Designing an antibody Fv against methylated-DNA--protein-cysteine methyltransferase

The target is methylated-DNA--protein-cysteine methyltransferase from core chlorophytes, possibly a single domain of it: MTIDRPPTAYEERVYTMCSAIPKGRVTTYGDMAKALSPPSCARAVGQAMRRNPFAPKVPCHRVVASDLKLGGFKGSWGTETANVKLKRQMLLEEGVEIEGDLIGRHCVVRAGELQRLVAGKK

The starting Fv, with VH and VL each numbered sequentially: VH: EVQLVESGGGLVQPGGSLRLSCAASGFTLRYYDMSWVRQAPGKGLEWVANIYAILGDTYYLDSLKGRFTISRDNAKNSLYLQMNSLRAEDTAVYYCARIPNLSSNRSYPWGQGTLVTVSS VL: DIQMTQSPSSLSASVGDRVTITCRASQGIGAILAWYQQKPGKAPKLLLYAASILQSGVPSRFSGSGSGTDFTLTISSLQPEDFATYYCQQYLTDPFTFGQGTKVEIK

Computed backbone of the complex, before any changes:
Amino acid sequence: MTIDRPPTAYEERVYTMCSAIPKGRVTTYGDMAKALSPPSCARAVGQAMRRNPFAPKVPCHRVVASDLKLGGFKGSWGTETANVKLKRQMLLEEGVEIEGDLIGRHCVVRAGELQRLVAGKK
Amino acid sequence: EVQLVESGGGLVQPGGSLRLSCAASGFTLRYYDMSWVRQAPGKGLEWVANIYAILGDTYYLDSLKGRFTISRDNAKNSLYLQMNSLRAEDTAVYYCARIPNLSSNRSYPWGQGTLVTVSS
Amino acid sequence: DIQMTQSPSSLSASVGDRVTITCRASQGIGAILAWYQQKPGKAPKLLLYAASILQSGVPSRFSGSGSGTDFTLTISSLQPEDFATYYCQQYLTDPFTFGQGTKVEIK
């Protein structure tokens, strides 16, 4: 959404969970969806991430597809290629290991760990 | 029209306290990430504190932690900076500002500032 | 903490000149960088955010570029009202940090 509106209750839940992803780590849209209460789906999480007006504090760049391949940001960051380069650069500076376009598996926060991290933040 | 107006500055002795206010109009402050930034006379800009919309979490310049507290009052649509144990080096103009983000909202106002002078 | 270094510290220029100011981050900040203009006795005014996006009401002669560690503010044709001090700021991570400033003076 391009206008200045409050986030929906669902979007706030997604952004709250996203904010719990530590620097140097990533999660997947699917793991976020599983971790939500009530659970959601990866597509809905992705839509909320595309509308994230709180980047980079709500770190949508730390969310990747289930194949652990680096995808681009959506929004006003430029072309799809430029968005992928920016996301890669941000993750590398945070200490995420990336080989080609593949994220290192040890950097991944799965749904259970993500739920614990969110609970610790409250 | 979005606006931020600071108030509460003045002269205070070392060790004293002041509470700065920042009244927001034209937007609902609760939904935005906010900063306090200060500028000592003749010096550059120095970040002081942030309060974030989603979690309500707060962060401070390390040297100010424990002495300064950022807060907001959603009913009054106002941001505050409580400053305790003030020192001469805290003398500055204090600004409140909306933190820029990547949304299509392109209005990120700063207030005009309020002067805090810490002197005997 | 991320240190921001501006260059030059000051410059003299004439109306109509192209002016370029650089800002370097001590570590990568993606494109999470803002540029501010400040005139004496006035509050800072946001010019650009996200390295290259113009704030509402800012003239198109101002432009920004860069990502990672190296950033540039360009004024394509300097106007009398552009004589001011310019600051860059990273807002990727707390503590937010500003460059030391670049004073643009009339020649």
């Amino acid at each position: 959404m391009t206008i200045d509106r409050p986030p929906t209750a669902y979007e706030e839940r997604v952004y709250t969970m996203c904010s719990a992803i530590p620097k140097g780590r990533v999660t997947t849209y699917g793991d976020m969806a599983k971790a939500l209460s009530p659970p959601s789906c990866a597509r809905a999480v992705g839509q909320a991430m595309r509308r994230n007006p709180f980047a980079p504090k709500v770190p949508c760049h730390r969310v990747v597809a289930s194949d652990l391949k680096l995808g681009g940001f959506k929004g006003s960051w430029g072309t799809e290629t430029a968005n992928v380069k920016l996301k890669r650069q941000m993750l590398l500076e945070e200490g995420v290991e990336i080989e080609g376009d593949l994220i290192g598996r040890h950097c991944v926060v799965r749904a259970g760990e993500l739920q614990r991290l969110v609970a610790g933040k409250k | 029209e979005v606006q931020l107006v600071e108030s509460g500055g003045g002269l205070v002795q070392p060790g004293g306290s002041l509470r700065l206010s920042c009244a927001a109009s034209g937007f609902t402050l609760r939904y935005y990430d906010m900063s306090w930034v200060r500028q000592a006379p003749g010096k550059g800009l120095e970040w002081v504190a942030n309060i974030y919309a989603i979690l309500g979490d707060t962060y401070y310049l390390d040297s100010l932690k424990g002495r300064f507290t950022i807060s907001r009052d959603n009913a009054k649509n106002s941001l505050y900076l409580q400053m305790n144990s003030l020192r001469a080096e805290d003398t500055a103009v204090y600004y409140c500002a909306r933190i820029p983000n990547l949304s299509s909202n392109r209005s990120y106002p700063w207030g005009q500032g309020t002067l805090v002078t810490v002197s005997s | 903490d991320i240190q921001m270094t501006q260059s030059p510290s000051s410059l003299s220029a004439s109306v109509g000149d192209r002016v370029t100011i650089t800002c370097r981050a001590s570590q990568g900040i993606g494109a999470i960088l803002a540029w501010y203009q400040q005139k004496p006795g006035k509050a800072p005014k946001l010019l650009l955010y996200a390295a290259s996006i113009l704030q509402s009401g800012v003239p198109s002669r101002f432009s920004g570029s860069g990502s990672g560690t190296d950033f540039t503010l360009t004024i394509s044709s300097l106007q009398p009202e552009d004589f001011a001090t310019y600051y860059c700021q990273q807002y990727l991570t707390d503590p937010f940090t500003f460059g030391q400033g670049t004073k643009v003076e009339i020649k």

Every structure and binding outcome here is computed, and nothing has been measured.

1. What does tyrosine in place of VH Ser103, in CDR-H3, do? Prediction: a large gain in affinity, making this mutant the working design. Serine only grazes target Pro53, whereas tyrosine lies against target Ala55, Cys60 and Trp77 and forms a backbone hydrogen bond with Ser76. The binder shifts, bringing VH Leu102 to target Met90 and VH Arg106 to target Pro53. The ring probably fills space that serine leaves empty.

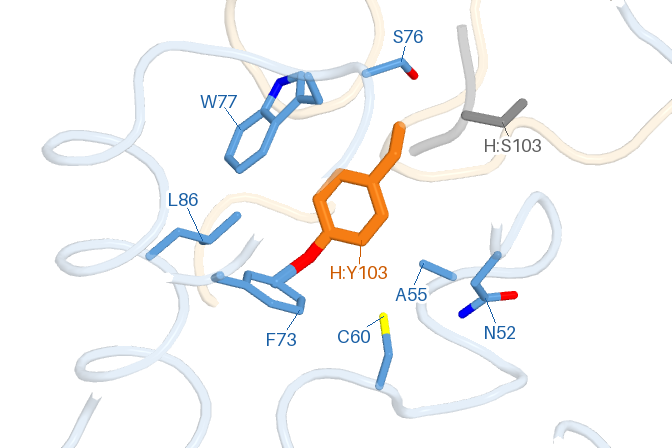
Tyrosine (orange) in place of VH Ser103 (gray, overlaid on the new pose), with target residues including Ala55, Cys60 and Trp77 in blue. In every panel, a dashed line is a polar contact in that particular model; the text counts only contacts that most of the models share.

2. How does lysine in place of VH Ser104 fare, together with valine in place of VL Ile32? Prediction: this mutant ranks far lower. In the working design, VH Ser104 touches target Pro53, and VL Ile32 touches target Pro56 and Met90. The mutant cannot be placed reliably, so contacts cannot show which edit is responsible.

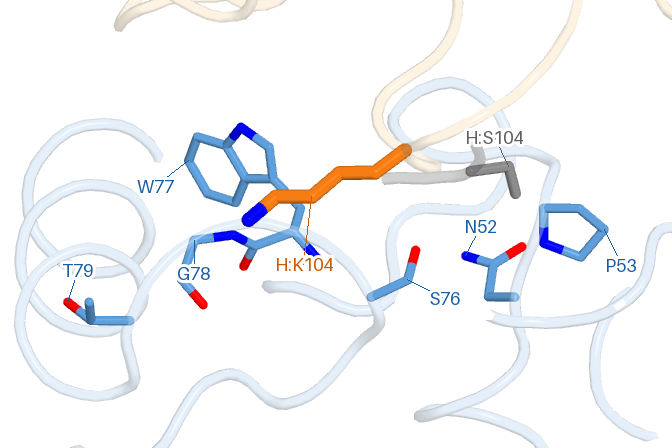
Lysine in place of VH Ser104, overlaid on the earlier pose near target Pro53 and Trp77.

3. What follows from serine in place of VL Gly30, in CDR-L1? Prediction: the edit is expected to enhance affinity and is carried forward. Serine keeps glycine's backbone hydrogen bond to target Glu93, bonds to it through the side chain too, and touches Met90. A small hydroxyl beside a carboxylate plausibly outweighs the contact lost between VH Ser104 and target Pro53.

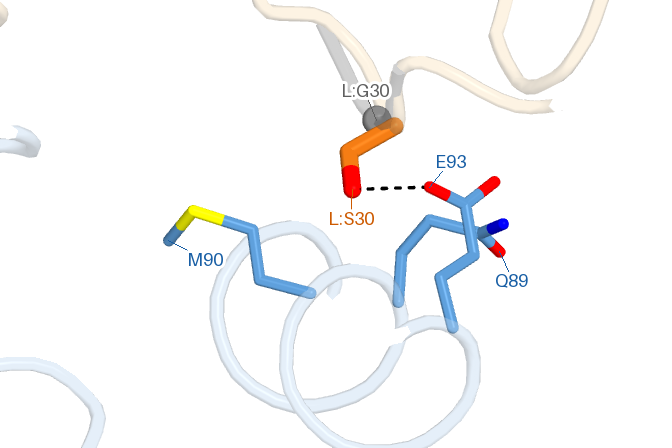
Serine in place of VL Gly30, with target Gln89, Met90 and Glu93.

4. What about tryptophan in place of VH Asp57, in CDR-H2? Prediction: a large loss. Aspartate forms a salt bridge with target Lys57; tryptophan merely rests against that lysine and Lys121. The binder moves, and VH Leu55 leaves target Ser19. Aromatic bulk seems a poor substitute for charge pairing here.

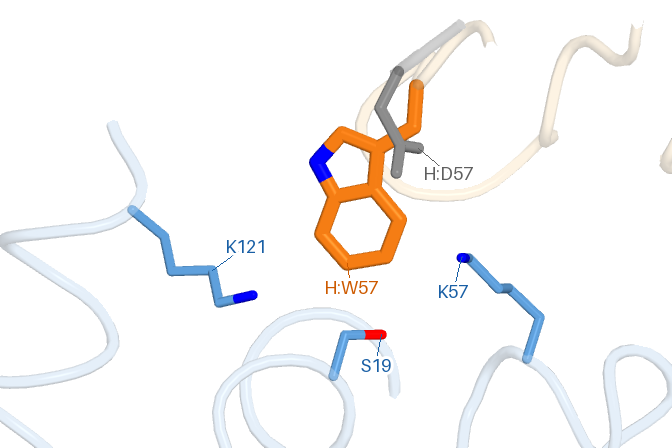
Tryptophan in place of VH Asp57, with target Ser19, Lys57 and Lys121.

5. How does the same loop take aspartate in place of VH Leu55? Prediction: the mutant is much less likely to bind, by the model. Leucine sits against target Ser19, while aspartate only brushes target Lys57. Although VH Tyr103 gains target Asn52, VH Ile54 loses target Thr16 and the VH Asp57 salt bridge disappears. Trading a hydrophobic side chain for another acid may unseat the loop.

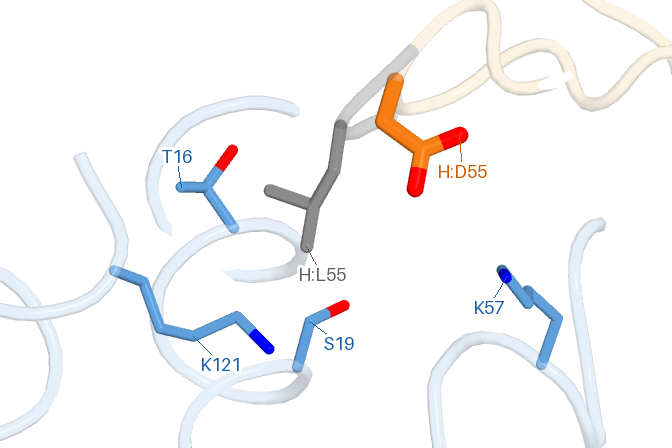
Aspartate in place of VH Leu55, with target Thr16, Ser19 and Lys57.

6. What comes of leucine in place of VH Asn101, plus valine in place of VL Tyr91? Prediction: the pair is expected to reduce affinity sharply. VH Asn101 hydrogen-bonds to the backbone of target Pro53, and VL Tyr91 just reaches target Pro56. Leucine's side chain cannot make that bond, but with two edits and no dependable structure the cause stays open.

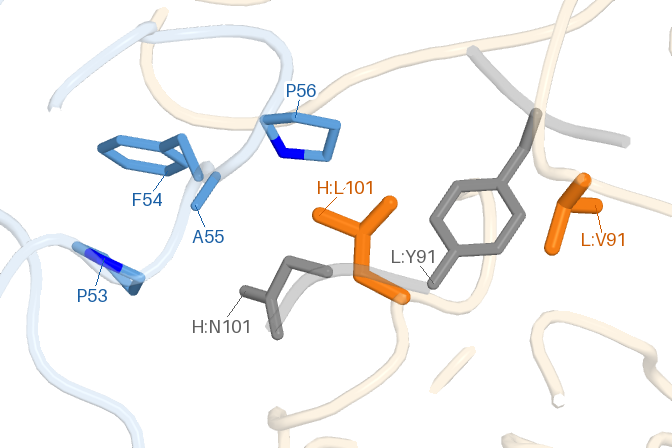
Leucine in place of VH Asn101 and valine in place of VL Tyr91, with target Pro53 and Pro56.

7. Does glutamate in place of VH Asp57 matter? Prediction: the ranking is essentially unchanged, and aspartate stays. The salt bridge to target Lys57 survives, while new contacts from VH Arg106 to target Asp4 and VL Ser30 to target Gln89 bring no clear benefit. Set beside the tryptophan mutant, this suggests that charge matters more than exact length.

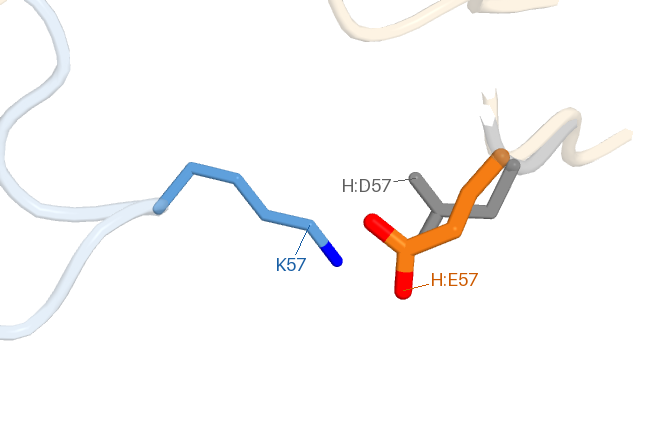
Glutamate in place of VH Asp57, with target Lys57.

8. What happens with asparagine in place of VH Arg30 and alanine in place of VH Tyr52? Prediction: a steep loss. The arginine, in CDR-H1, forms a salt bridge with target Glu12, and the tyrosine, in CDR-H2, leans on target Lys57. The edits remove both the charge and the ring, and either could explain why the modelled complex becomes uncertain.

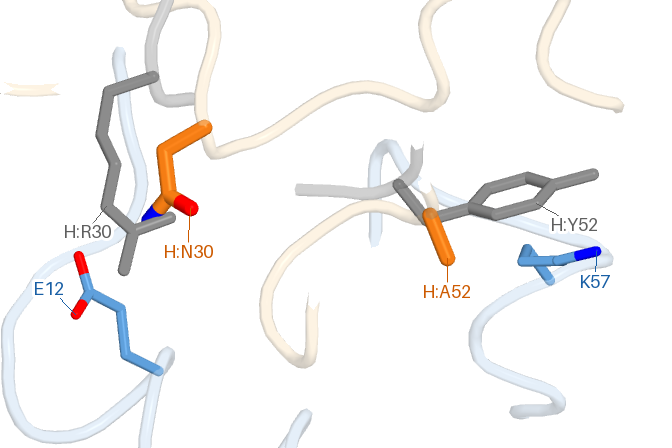
Asparagine in place of VH Arg30 and alanine in place of VH Tyr52, with target Glu12 and Lys57.

9. How does CDR-L1 respond to lysine in place of VL Ile29 and leucine in place of VL Ile32? Prediction: the mutant falls far below the working design. Lysine gains a backbone hydrogen bond to target Glu93, which Ile29 scarcely reaches, and leucine keeps target Pro56 but loses Met90. Meanwhile, hydrogen bonds vanish between the VL Ser30 side chain and target Glu93, and between the backbones of VH Leu102 and target Ala55. Those losses may explain the result, though neither edit is isolated.

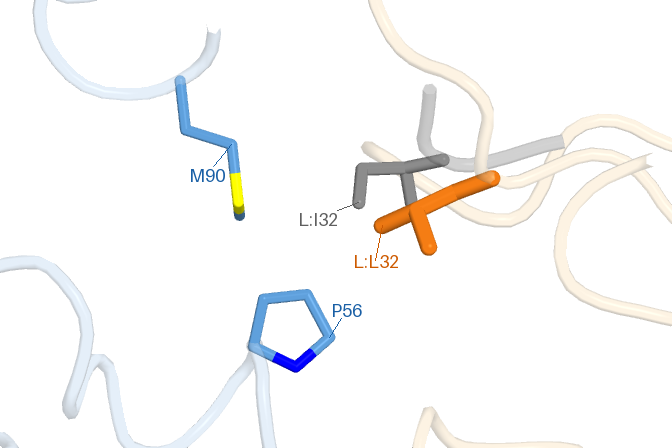
Leucine in place of VL Ile32, with target Pro56 and Met90.

10. What is the effect of threonine in place of VH Asn101, with valine in place of VL Ile32? Prediction: a gain, and both edits enter the working design. Threonine preserves the hydrogen bond to the target Pro53 backbone and adds contact with Phe54, as suits a side chain with both hydroxyl and methyl groups. Valine holds target Pro56 but gives up Met90, and VH Arg106 meets target Asp4. The credit cannot be divided, but valine's acceptance here points toward VH Lys104 as the difficulty in mutant 2.

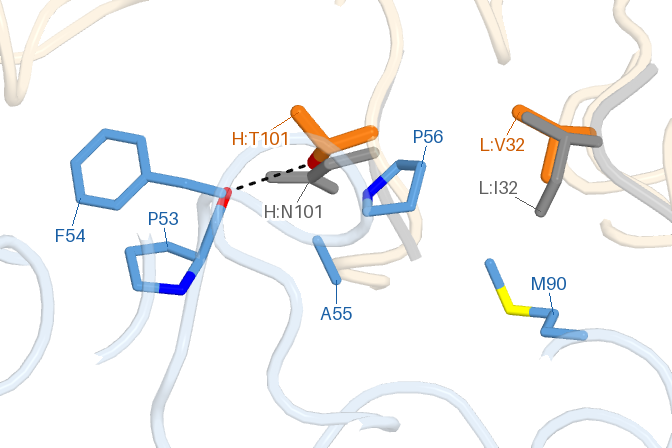
Threonine in place of VH Asn101 and valine in place of VL Ile32, with target Pro53, Phe54, Pro56 and Met90.

11. What does arginine in place of VL Ser30 bring? Prediction: binding becomes far less likely, by the model. Serine nestles against target Gln89 and Met90 while hydrogen-bonding to Glu93. Arginine could in principle pair with that glutamate, yet no trustworthy arrangement emerges. It may be too long for the site.

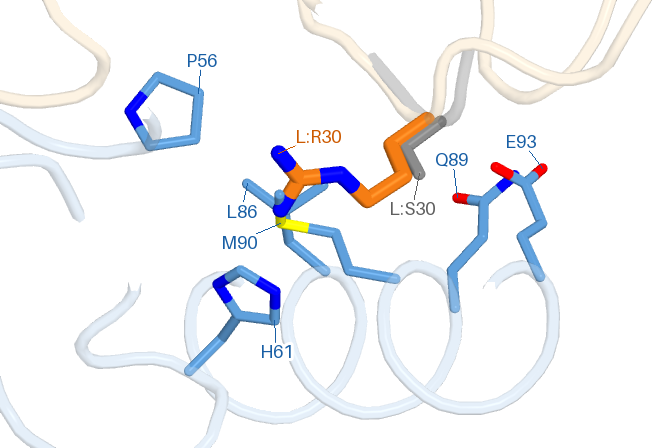
Arginine in place of VL Ser30, overlaid on the earlier pose near target Gln89, Met90 and Glu93.

12. And glutamate in place of VH Leu102, in CDR-H3? Prediction: the edit is expected to reduce affinity greatly. Leucine covers target Ala55 and Pro56 and shares a backbone hydrogen bond with Ala55. The mutant's position is unresolved, but burying a charge against this nonpolar patch would probably be costly.

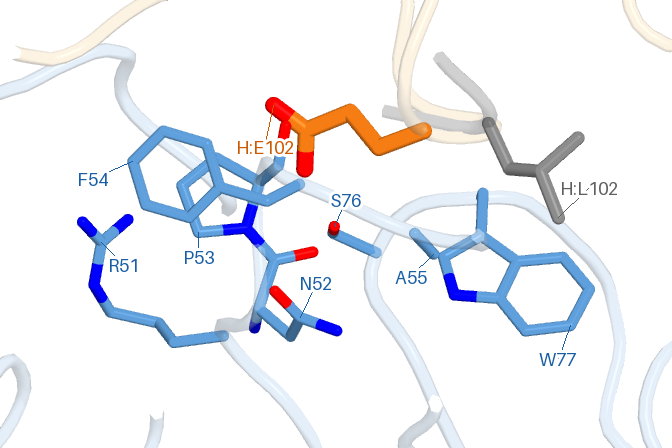
Glutamate in place of VH Leu102, overlaid on the earlier pose near target Pro53, Phe54 and Ala55.

13. Where does tyrosine in place of VL Ser30 rank? Prediction: lower than the working design. Tyrosine touches target Leu86 as well as Gln89 and Met90, and still hydrogen-bonds to Glu93, but serine's backbone bond to Glu93 is gone. The larger side chain may hold the loop away, so broader contact does not pay.

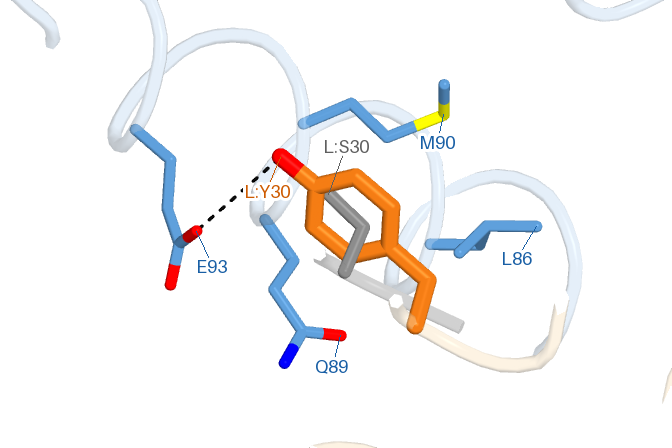
Tyrosine in place of VL Ser30, with target Leu86, Gln89, Met90 and Glu93.

14. What results from tryptophan in place of VH Asp33 and isoleucine in place of VL Leu92? Prediction: a heavy loss. VH Asp33 lightly touches target Phe54 and Lys57, and VL Leu92 skims target Pro56 and Met90. The mutant yields no reliable complex. Crowding by tryptophan is conceivable, but these faint contacts do not explain the result.

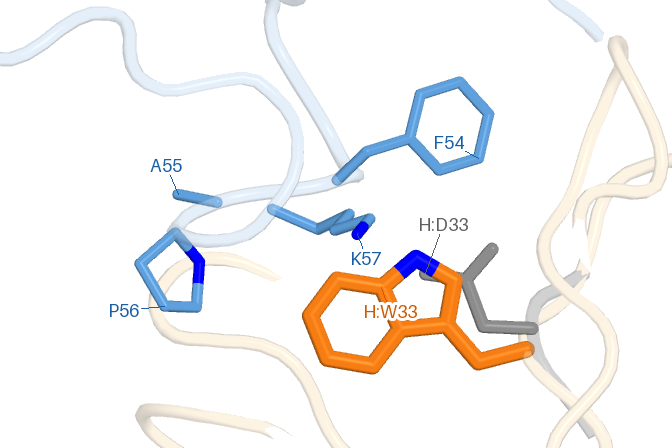
Tryptophan in place of VH Asp33, with target Phe54 and Lys57.

The best design is mutant 10, which carries VH Thr101, VH Tyr103, VL Ser30 and VL Val32 and ranks far above the start: VH: EVQLVESGGGLVQPGGSLRLSCAASGFTLRYYDMSWVRQAPGKGLEWVANIYAILGDTYYLDSLKGRFTISRDNAKNSLYLQMNSLRAEDTAVYYCARIPTLYSNRSYPWGQGTLVTVSS VL: DIQMTQSPSSLSASVGDRVTITCRASQGISAVLAWYQQKPGKAPKLLLYAASILQSGVPSRFSGSGSGTDFTLTISSLQPEDFATYYCQQYLTDPFTFGQGTKVEIK

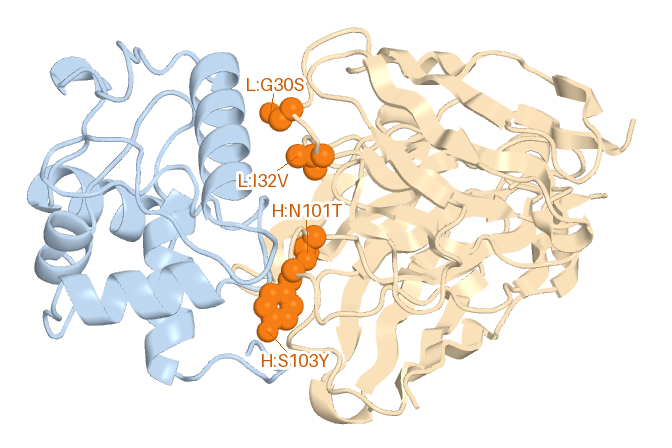
The final complex, with the target pale blue, the binder pale orange and the changed side chains as orange spheres.

For this target, the predictions favor a binder centered on the loop from Pro53 to Lys57. In CDR-H3, they favor a small hydrogen-bonding residue at VH 101, a hydrophobic one at VH 102 and tyrosine at VH 103. That tyrosine's partners vary between models: in the final, confidently modelled complex it meets target Thr2, Ile3, Asp4, Arg51 and Pro53.

Around this center, the favored design pairs an acid at VH 57 with target Lys57, VH Arg30 with target Glu12, and VH Arg106 with target Asp4. Hydrophobic VH Ile54 and Leu55 cover the target helix bearing Tyr15, Thr16 and Ser19. In VL, small, polar Ser30 suits target Glu93, while Val32 rests on target Pro56. The predictions argue against acids at VH 55 or 102, tryptophan at VH 57, and large side chains at VL 30, even when they add contacts.